# Fitting a nanobody to the ribonuclease P protein

How can a binder hold a surface where flexible, positively charged side chains lie alongside aromatic rings and polar backbone groups? Charged and polar groups need partners to replace the water they lose, while nonpolar ones need a close fit. This site on the bacterial ribonuclease P protein component poses both problems.

Target sequence: MKKAYRVKSDKDFQAIFTEGRSVANRKFVVYSLEKDQSHYRVGLSVGKRLGNAVVRNAIKRKLRHVLMELGPYLGTQDFVVIARKGVEELDYSTMKKNLVHVLKLAKLYQEGSIREKEI

Starting nanobody: QVQLQESGGGLVQPGGSLRLSCAASGLTFSIYSMGWFRQAPGKEREFVAMITSSGSRTDYADSVKGRFTISRDNGKNTVYLQMDSLKPEDTAVYYCAASDIDILGPRSGDLVESWGQGTQVTVSS

Computed backbone of the complex, before any changes:
């Protein structure tokens, strides 16, 4: 995932948590914040009880891959995806279904055809 | 299993001080962010203070900033809340909280893995 699509600074993370909206399902919590920008930015957080650094980085890598696939359906908000207990057991397909579900609840995901032709 | 036990609550006059302690067991304390929330009668539980797992960052509710200090001792698996210049509006049950997500702030309550049983703080003349 390109650096431009990542929430990286502590300041930006804190702004999302302080000022943003939150929505959850059983696998994920999503915080989101409206921004004047041309594309989304996403931050990832994985609970430390889900595993050691190797395990958590593997979860983050899988999440980034799923989010890259979902990119054409996402708006222009900043958001943070927090993985809850149980995410470490999900395969790609199930993880994607759970992400789509929570992103719809958060109003970050536009269902339907890929009309924007985003890459 | 995770257990959090608060102590140090009590009755104090306005302007007084208390120090709350929270002893943690059943967890690897050094990887947890720790905090304090409080609940007054008839009100929602509200954020008071939180400290990162390393102790390098803290956050406070505006209503307690400058009066309360959070700290931790990873050698004793304990988090503390030093409460100075206490006011009647600080009267509440104070709850210790633990989260394995290193995120601070008023909304961190949704990310709390474990809560303590609470300790009563009463500020009254």
């Amino acid at each position: 995932m390109k650096k431009a699509y990542r929430v990286k600074s502590d300041k930006d993370f804190q702004a999302i948590f302080t000022e943003g909206r939150s929505v959850a399902n059983r696998k994920f919590v999503v915080y989101s914040l409206e921004k004047d920008q041309s594309h989304y930015r996403v931050g990832l957080s994985v609970g430390k009880r889900l595993g050691n650094a190797v395990v958590r980085n593997a979860i983050k890598r899988k999440l980034r891959h799923v989010l890259m696939e979902l990119g054409p359906y996402l708006g222009t908000q900043d958001f943070v995806v927090i993985a809850r207990k149980g995410v470490e057991e999900l395969d790609y397909s199930t993880m994607k279904k759970n992400l789509v579900h929570v992103l719809k609840l958060a109003k970050l995901y536009q269902e339907g055809s890929i009309r924007e032709k985003e890459i | 299993q995770v257990q959090l036990q608060e102590s140090g609550g009590g009755l104090v006059q306005p302007g007084g001080s208390l120090r709350l302690s929270c002893a943690a067991s059943g967890l690897t304390f050094s990887i947890y962010s720790m905090g304090w929330f409080r609940q007054a009668p008839g009100k929602e539980r509200e954020f008071v203070a939180m400290i990162t797992s390393s102790g390098s960052r803290t956050d406070y509710a505006d209503s307690v900033k400058g009066r309360f200090t959070i700290s931790r001792d990873n050698g004793k698996n304990t988090v503390y809340l030093q409460m100075d210049s206490l006011k009647p509006e600080d009267t509440a049950v104070y709850y210790c909280a633990a989260s394995d997500i290193d995120i601070l702030g008023p909304r961190s309550g949704d990310l709390v893995e474990s809560w303590g049983q609470g300790t009563q703080v009463t500020v009254s003349s």

All structures and effects on binding here are computed, not measured. Residues are numbered sequentially along each chain, without an antibody numbering scheme. Each design is compared with the parent sequence, meaning the best one so far.

## Design 1

Q: Does changing D to E at position 110 damage binding?

A: It doesn't; predicted binding improves. In the binder's CDR3 loop, D110 only grazes target S22 and Y31, whereas glutamate hydrogen-bonds to both. Its extra methylene probably brings the same charged group within reach. The change is kept.

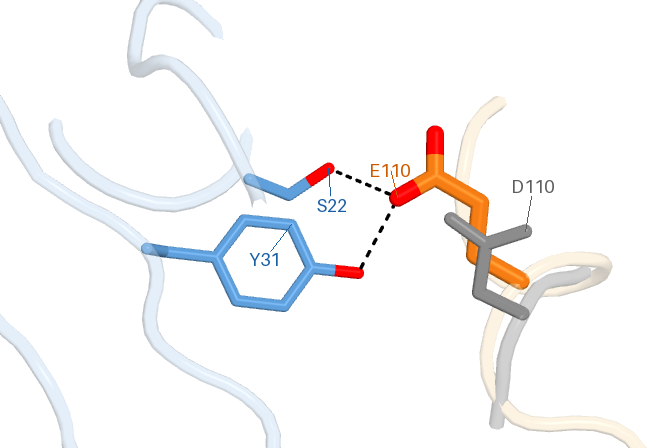
D to E at position 110 near target S22 and Y31, with the old side chain gray, the new one orange and target residues blue. Throughout, dashed lines are the polar contacts of just the one model drawn; a bond that most other predictions lack is treated as absent in the text.

## Design 2

Q: Is L to I at position 111 a gain-of-affinity change?

A: No, it reduces predicted affinity. L111 in CDR3 rests against target V29 and I82, but the isoleucine version yields no reliable bound model. Branching nearer the backbone may fit this nonpolar patch poorly. Leucine stays.

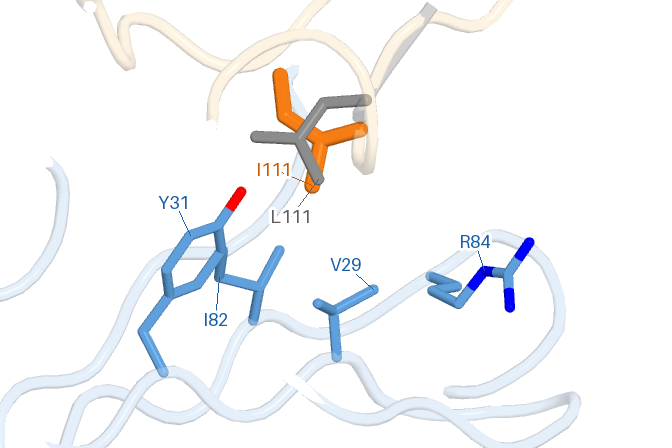
L to I at position 111, with target V29, Y31, I82 and R84.

## Design 3

Q: Should E to I at position 113 be avoided?

A: No, it boosts modelled binding. E113 in CDR3 lies against target R49 and forms a salt bridge with it. Isoleucine keeps only the packing, which suggests that nonpolar contact with the arginine is worth more here than charge pairing. I113 joins the parent sequence.

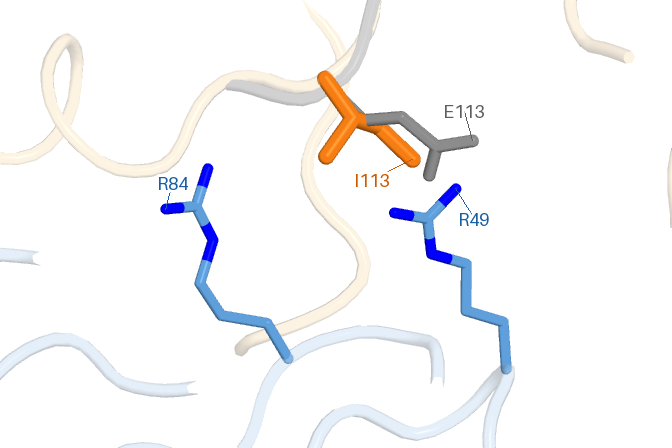
E to I at position 113, with target R49 and R84.

## Design 4

Q: Could you help me understand how D to Y at position 100 affects recognition?

A: Predicted recognition suffers greatly. D100 in CDR3 nestles against target G47 and R49, hydrogen-bonds to the backbone of K48 and R49, and forms a salt bridge with R49. With tyrosine, the binder cannot be placed with confidence. A bulky neutral ring probably cannot reproduce this compact polar network, so aspartate remains.

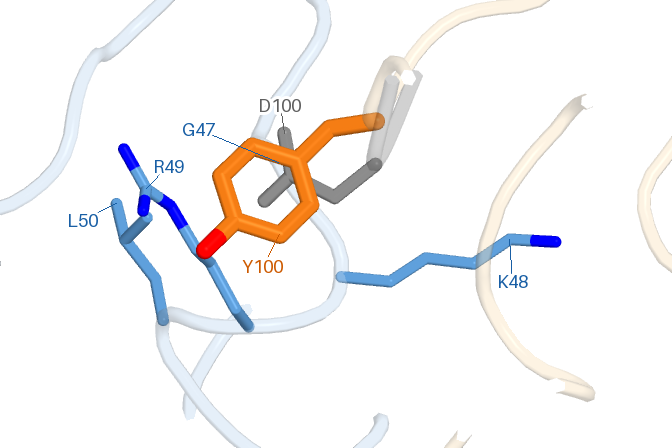
D to Y at position 100, overlaid on the parent's pose, with target G47, K48, R49 and L50.

## Design 5

Q: I'm tempted to drop L to V at position 104. Would I miss a better binder?

A: No, this design's predicted binding declines. L104 in CDR3 has no lasting target contact, and valine merely brushes target Q14. Elsewhere, binder I31 loses target R49, and binder R107 loses its hydrogen bond to target S22 and its packing against Y31. The cost may therefore be indirect. The parent sequence stands.

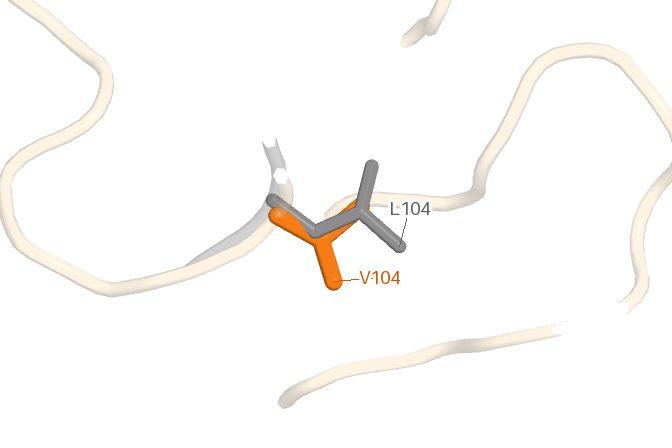
L to V at position 104, with no target residue near enough to draw.

## Design 6

Q: How does I to V at position 113 alter the interaction?

A: It leaves the computed interaction about the same. Both side chains lean on target R49, although binder I31 loses its contact with that residue. The smaller nonpolar group seems sufficient, but isoleucine is retained.

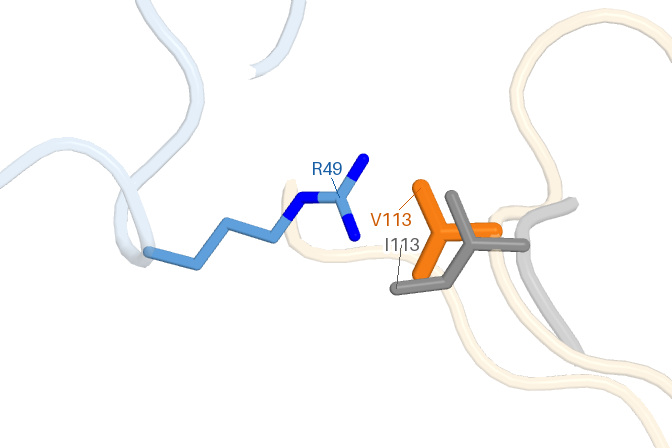
I to V at position 113, with target R49.

## Design 7

Q: Is binding damaged by combining Y to D at position 32, I to L at position 103, L to V at position 104 and V to A at position 112?

A: It isn't; predicted binding improves. In CDR1, Y32 only skims target R49, while aspartate forms a salt bridge with target K48. In CDR3, I103 contacts target F17, while leucine spreads across F13, Q14 and F17 on the same helix. Binder V104 gains a backbone hydrogen bond to target Q14, and position 112 makes no steady contact before or after.

CDR1 also rearranges its grip. Binder F29 now meets target K48 and R49, and binder S30 hydrogen-bonds to that lysine, while binder I31 and S53 lose their contacts there. All four changes carry forward, and none can be credited alone. Since V104 is unfavorable by itself, its effect may depend on its neighbors or be outweighed by them.

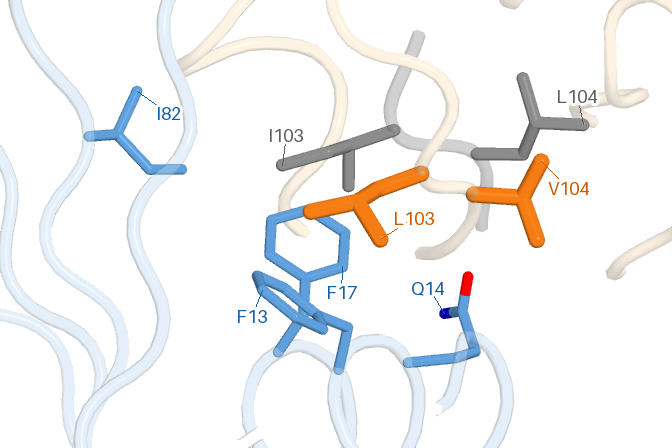
I to L at position 103 and L to V at position 104, with target F13, Q14, F17 and I82.

## Design 8

Q: Does D to T at position 102 bring a gain in affinity?

A: No, expected affinity falls. D102 in CDR3 makes only glancing contact with target Q14, and threonine has no steady partner. Binder I101 loses target S45, yet other contacts appear, including a salt bridge from binder D100 to target R49. The contacts do not clearly explain the decline. Aspartate stays.

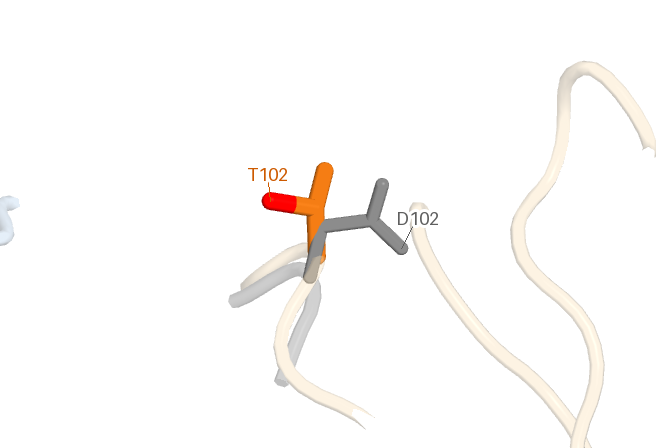
D to T at position 102, with no target residue close enough to show.

## Design 9

Q: Should F to Y at position 29 be avoided?

A: Not necessarily; it is predicted to be neutral. Either ring in CDR1 lies against target K48 and R49, and the added hydroxyl finds no target partner. Binder D32 gains packing against target K48 without evident benefit. The parent sequence keeps phenylalanine.

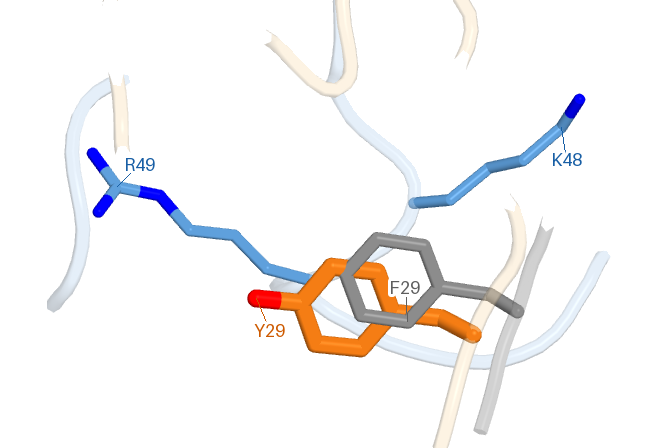
F to Y at position 29, with target K48 and R49.

## Design 10

Q: What does L to F at position 103 do to recognition of the target?

A: Modelled recognition suffers badly. Leucine touches target F13, Q14 and F17, but phenylalanine retains only F17. Binder D100, I101 and R107 also lose packing, and new salt bridges to target D10 and R49 do not compensate. The rigid ring probably fits the helix less well. Leucine remains.

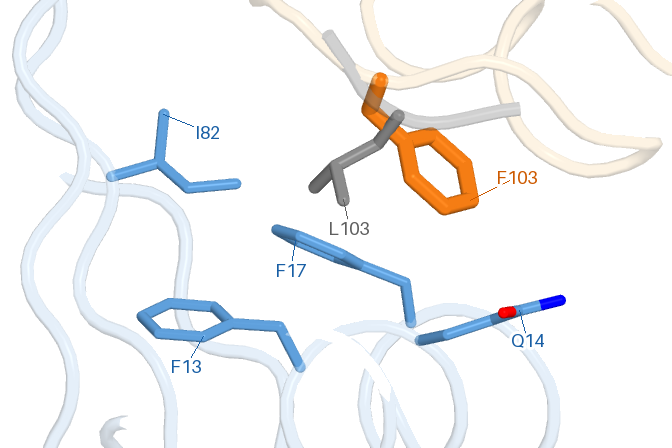
L to F at position 103, with target F13, Q14, F17 and I82.

## Design 11

Q: Would leaving out V to P at position 104 mean missing a better binder?

A: No, drop it; predicted binding declines sharply. Binder V104 makes a backbone hydrogen bond to target Q14, whereas proline gives no trustworthy model of the complex. Proline lacks an amide hydrogen and restricts the backbone, and either property could disrupt this part of the loop.

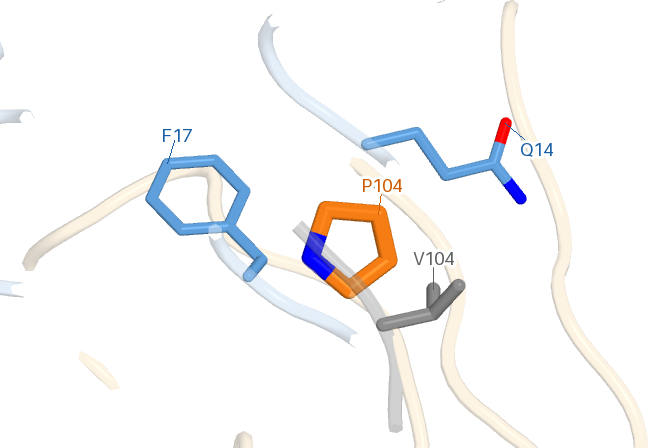
V to P at position 104, with target Q14 and F17.

## Design 12

Q: How is the interaction altered by S to M at position 108?

A: The predicted interaction is enhanced. S108 in CDR3 scarcely reaches target F17, while methionine settles against it, plausibly because a long, flexible nonpolar chain suits the ring. Binder S30 and D100 gain backbone hydrogen bonds with target K48. The improvement comes despite binder I101, E110 and L111 losing contacts with target S45, Y31 and I82, respectively. M108 is carried forward.

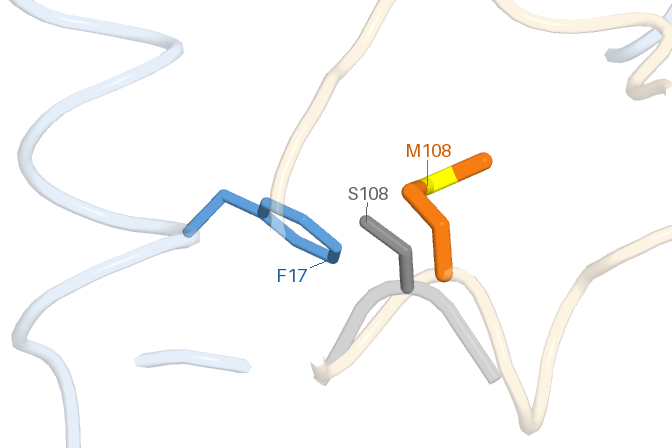
S to M at position 108, with target F17.

## Design 13

Q: Does D to E at position 32 harm binding?

A: It doesn't; computed binding is stable. Both acids rest against target K48 and form a salt bridge with it, though binder S30 loses its backbone hydrogen bond there. Either length appears adequate for reaching a flexible lysine. Aspartate is retained.

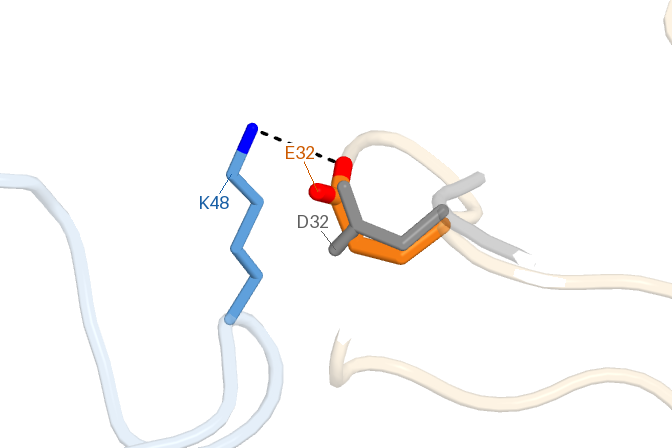
D to E at position 32, with target K48.

## Design 14

Q: Is affinity gained by combining F to L at position 29, S to V at position 30, R to T at position 57 and I to F at position 101?

A: No, predicted affinity drops steeply. Binder L29 gives up most of the ring's contact with target K48 and R49. Binder V30 touches both but forfeits serine's hydrogen bonds to the lysine. In CDR2, T57 loses arginine's contact with target Q14.

Binder F101 extends its packing from target I82 to S45, V46 and G47, yet binder D100 loses packing and a hydrogen bond to target K48. A weaker hold on that lysine may explain the result, though no single change can be blamed. None is kept.

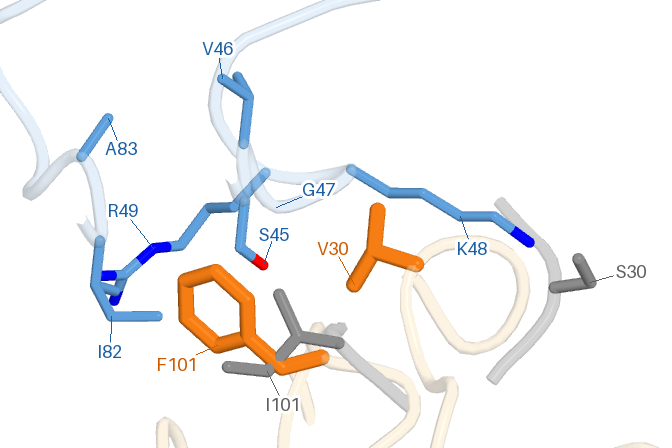
I to F at position 101 and S to V at position 30, with target S45 through R49, I82 and A83.

## Design 15

Q: Should one avoid combining F to W at position 29, S to Y at position 30, D to N at position 100 and I to N at position 113?

A: Yes, expected binding falls greatly. All four original residues contact target K48 or R49, and the variant has no dependable bound arrangement. Larger rings, a lost charge and a lost nonpolar side chain could each contribute, but their effects cannot be separated. The parent sequence is unchanged.

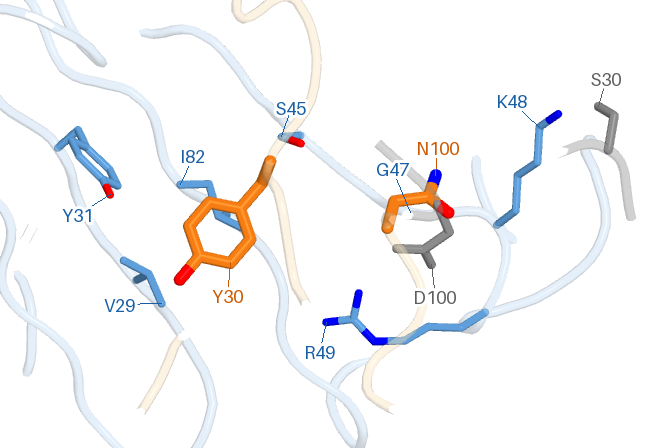
D to N at position 100 and S to Y at position 30, with target residues including G47, K48 and R49.

## What this target wants

Design 12 is the best overall, with a confidently modelled interface and far better predicted binding than the start. Its new residues are D32, L103, V104, M108, E110, A112 and I113.

Final sequence: QVQLQESGGGLVQPGGSLRLSCAASGLTFSIDSMGWFRQAPGKEREFVAMITSSGSRTDYADSVKGRFTISRDNGKNTVYLQMDSLKPEDTAVYYCAASDIDLVGPRMGELAISWGQGTQVTVSS

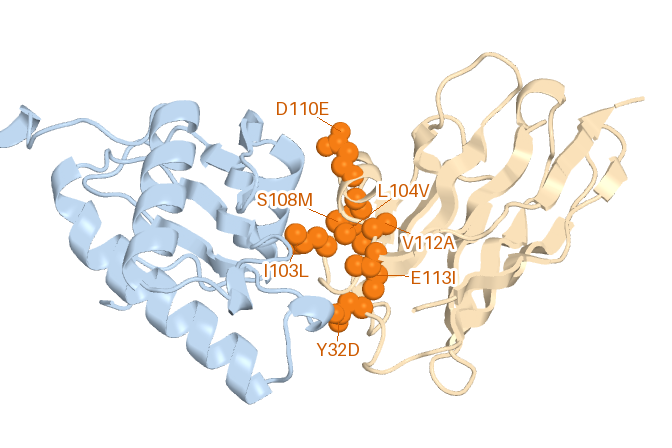
The final complex, with the target pale blue, the binder pale orange and side chains that differ from the start as orange spheres.

Around target K48 and R49, the predictions favor a binder with aspartate at 100 to engage the backbone and isoleucine or valine at 113. The preferred models also have phenylalanine or tyrosine at 29, a hydrogen-bonding serine at 30 and either acid at 32.

Along the target helix bearing F13, Q14 and F17, they favor binder leucine at 103, a backbone free to hydrogen-bond at 104 and methionine at 108, with binder R107 bonding to the nearby target backbone. They also prefer aspartate at 102, glutamate at 110 and leucine at 111.

The predictions argue most strongly against tyrosine at 100, phenylalanine at 103, proline at 104 and combined changes that disturb the hold on target K48 and R49.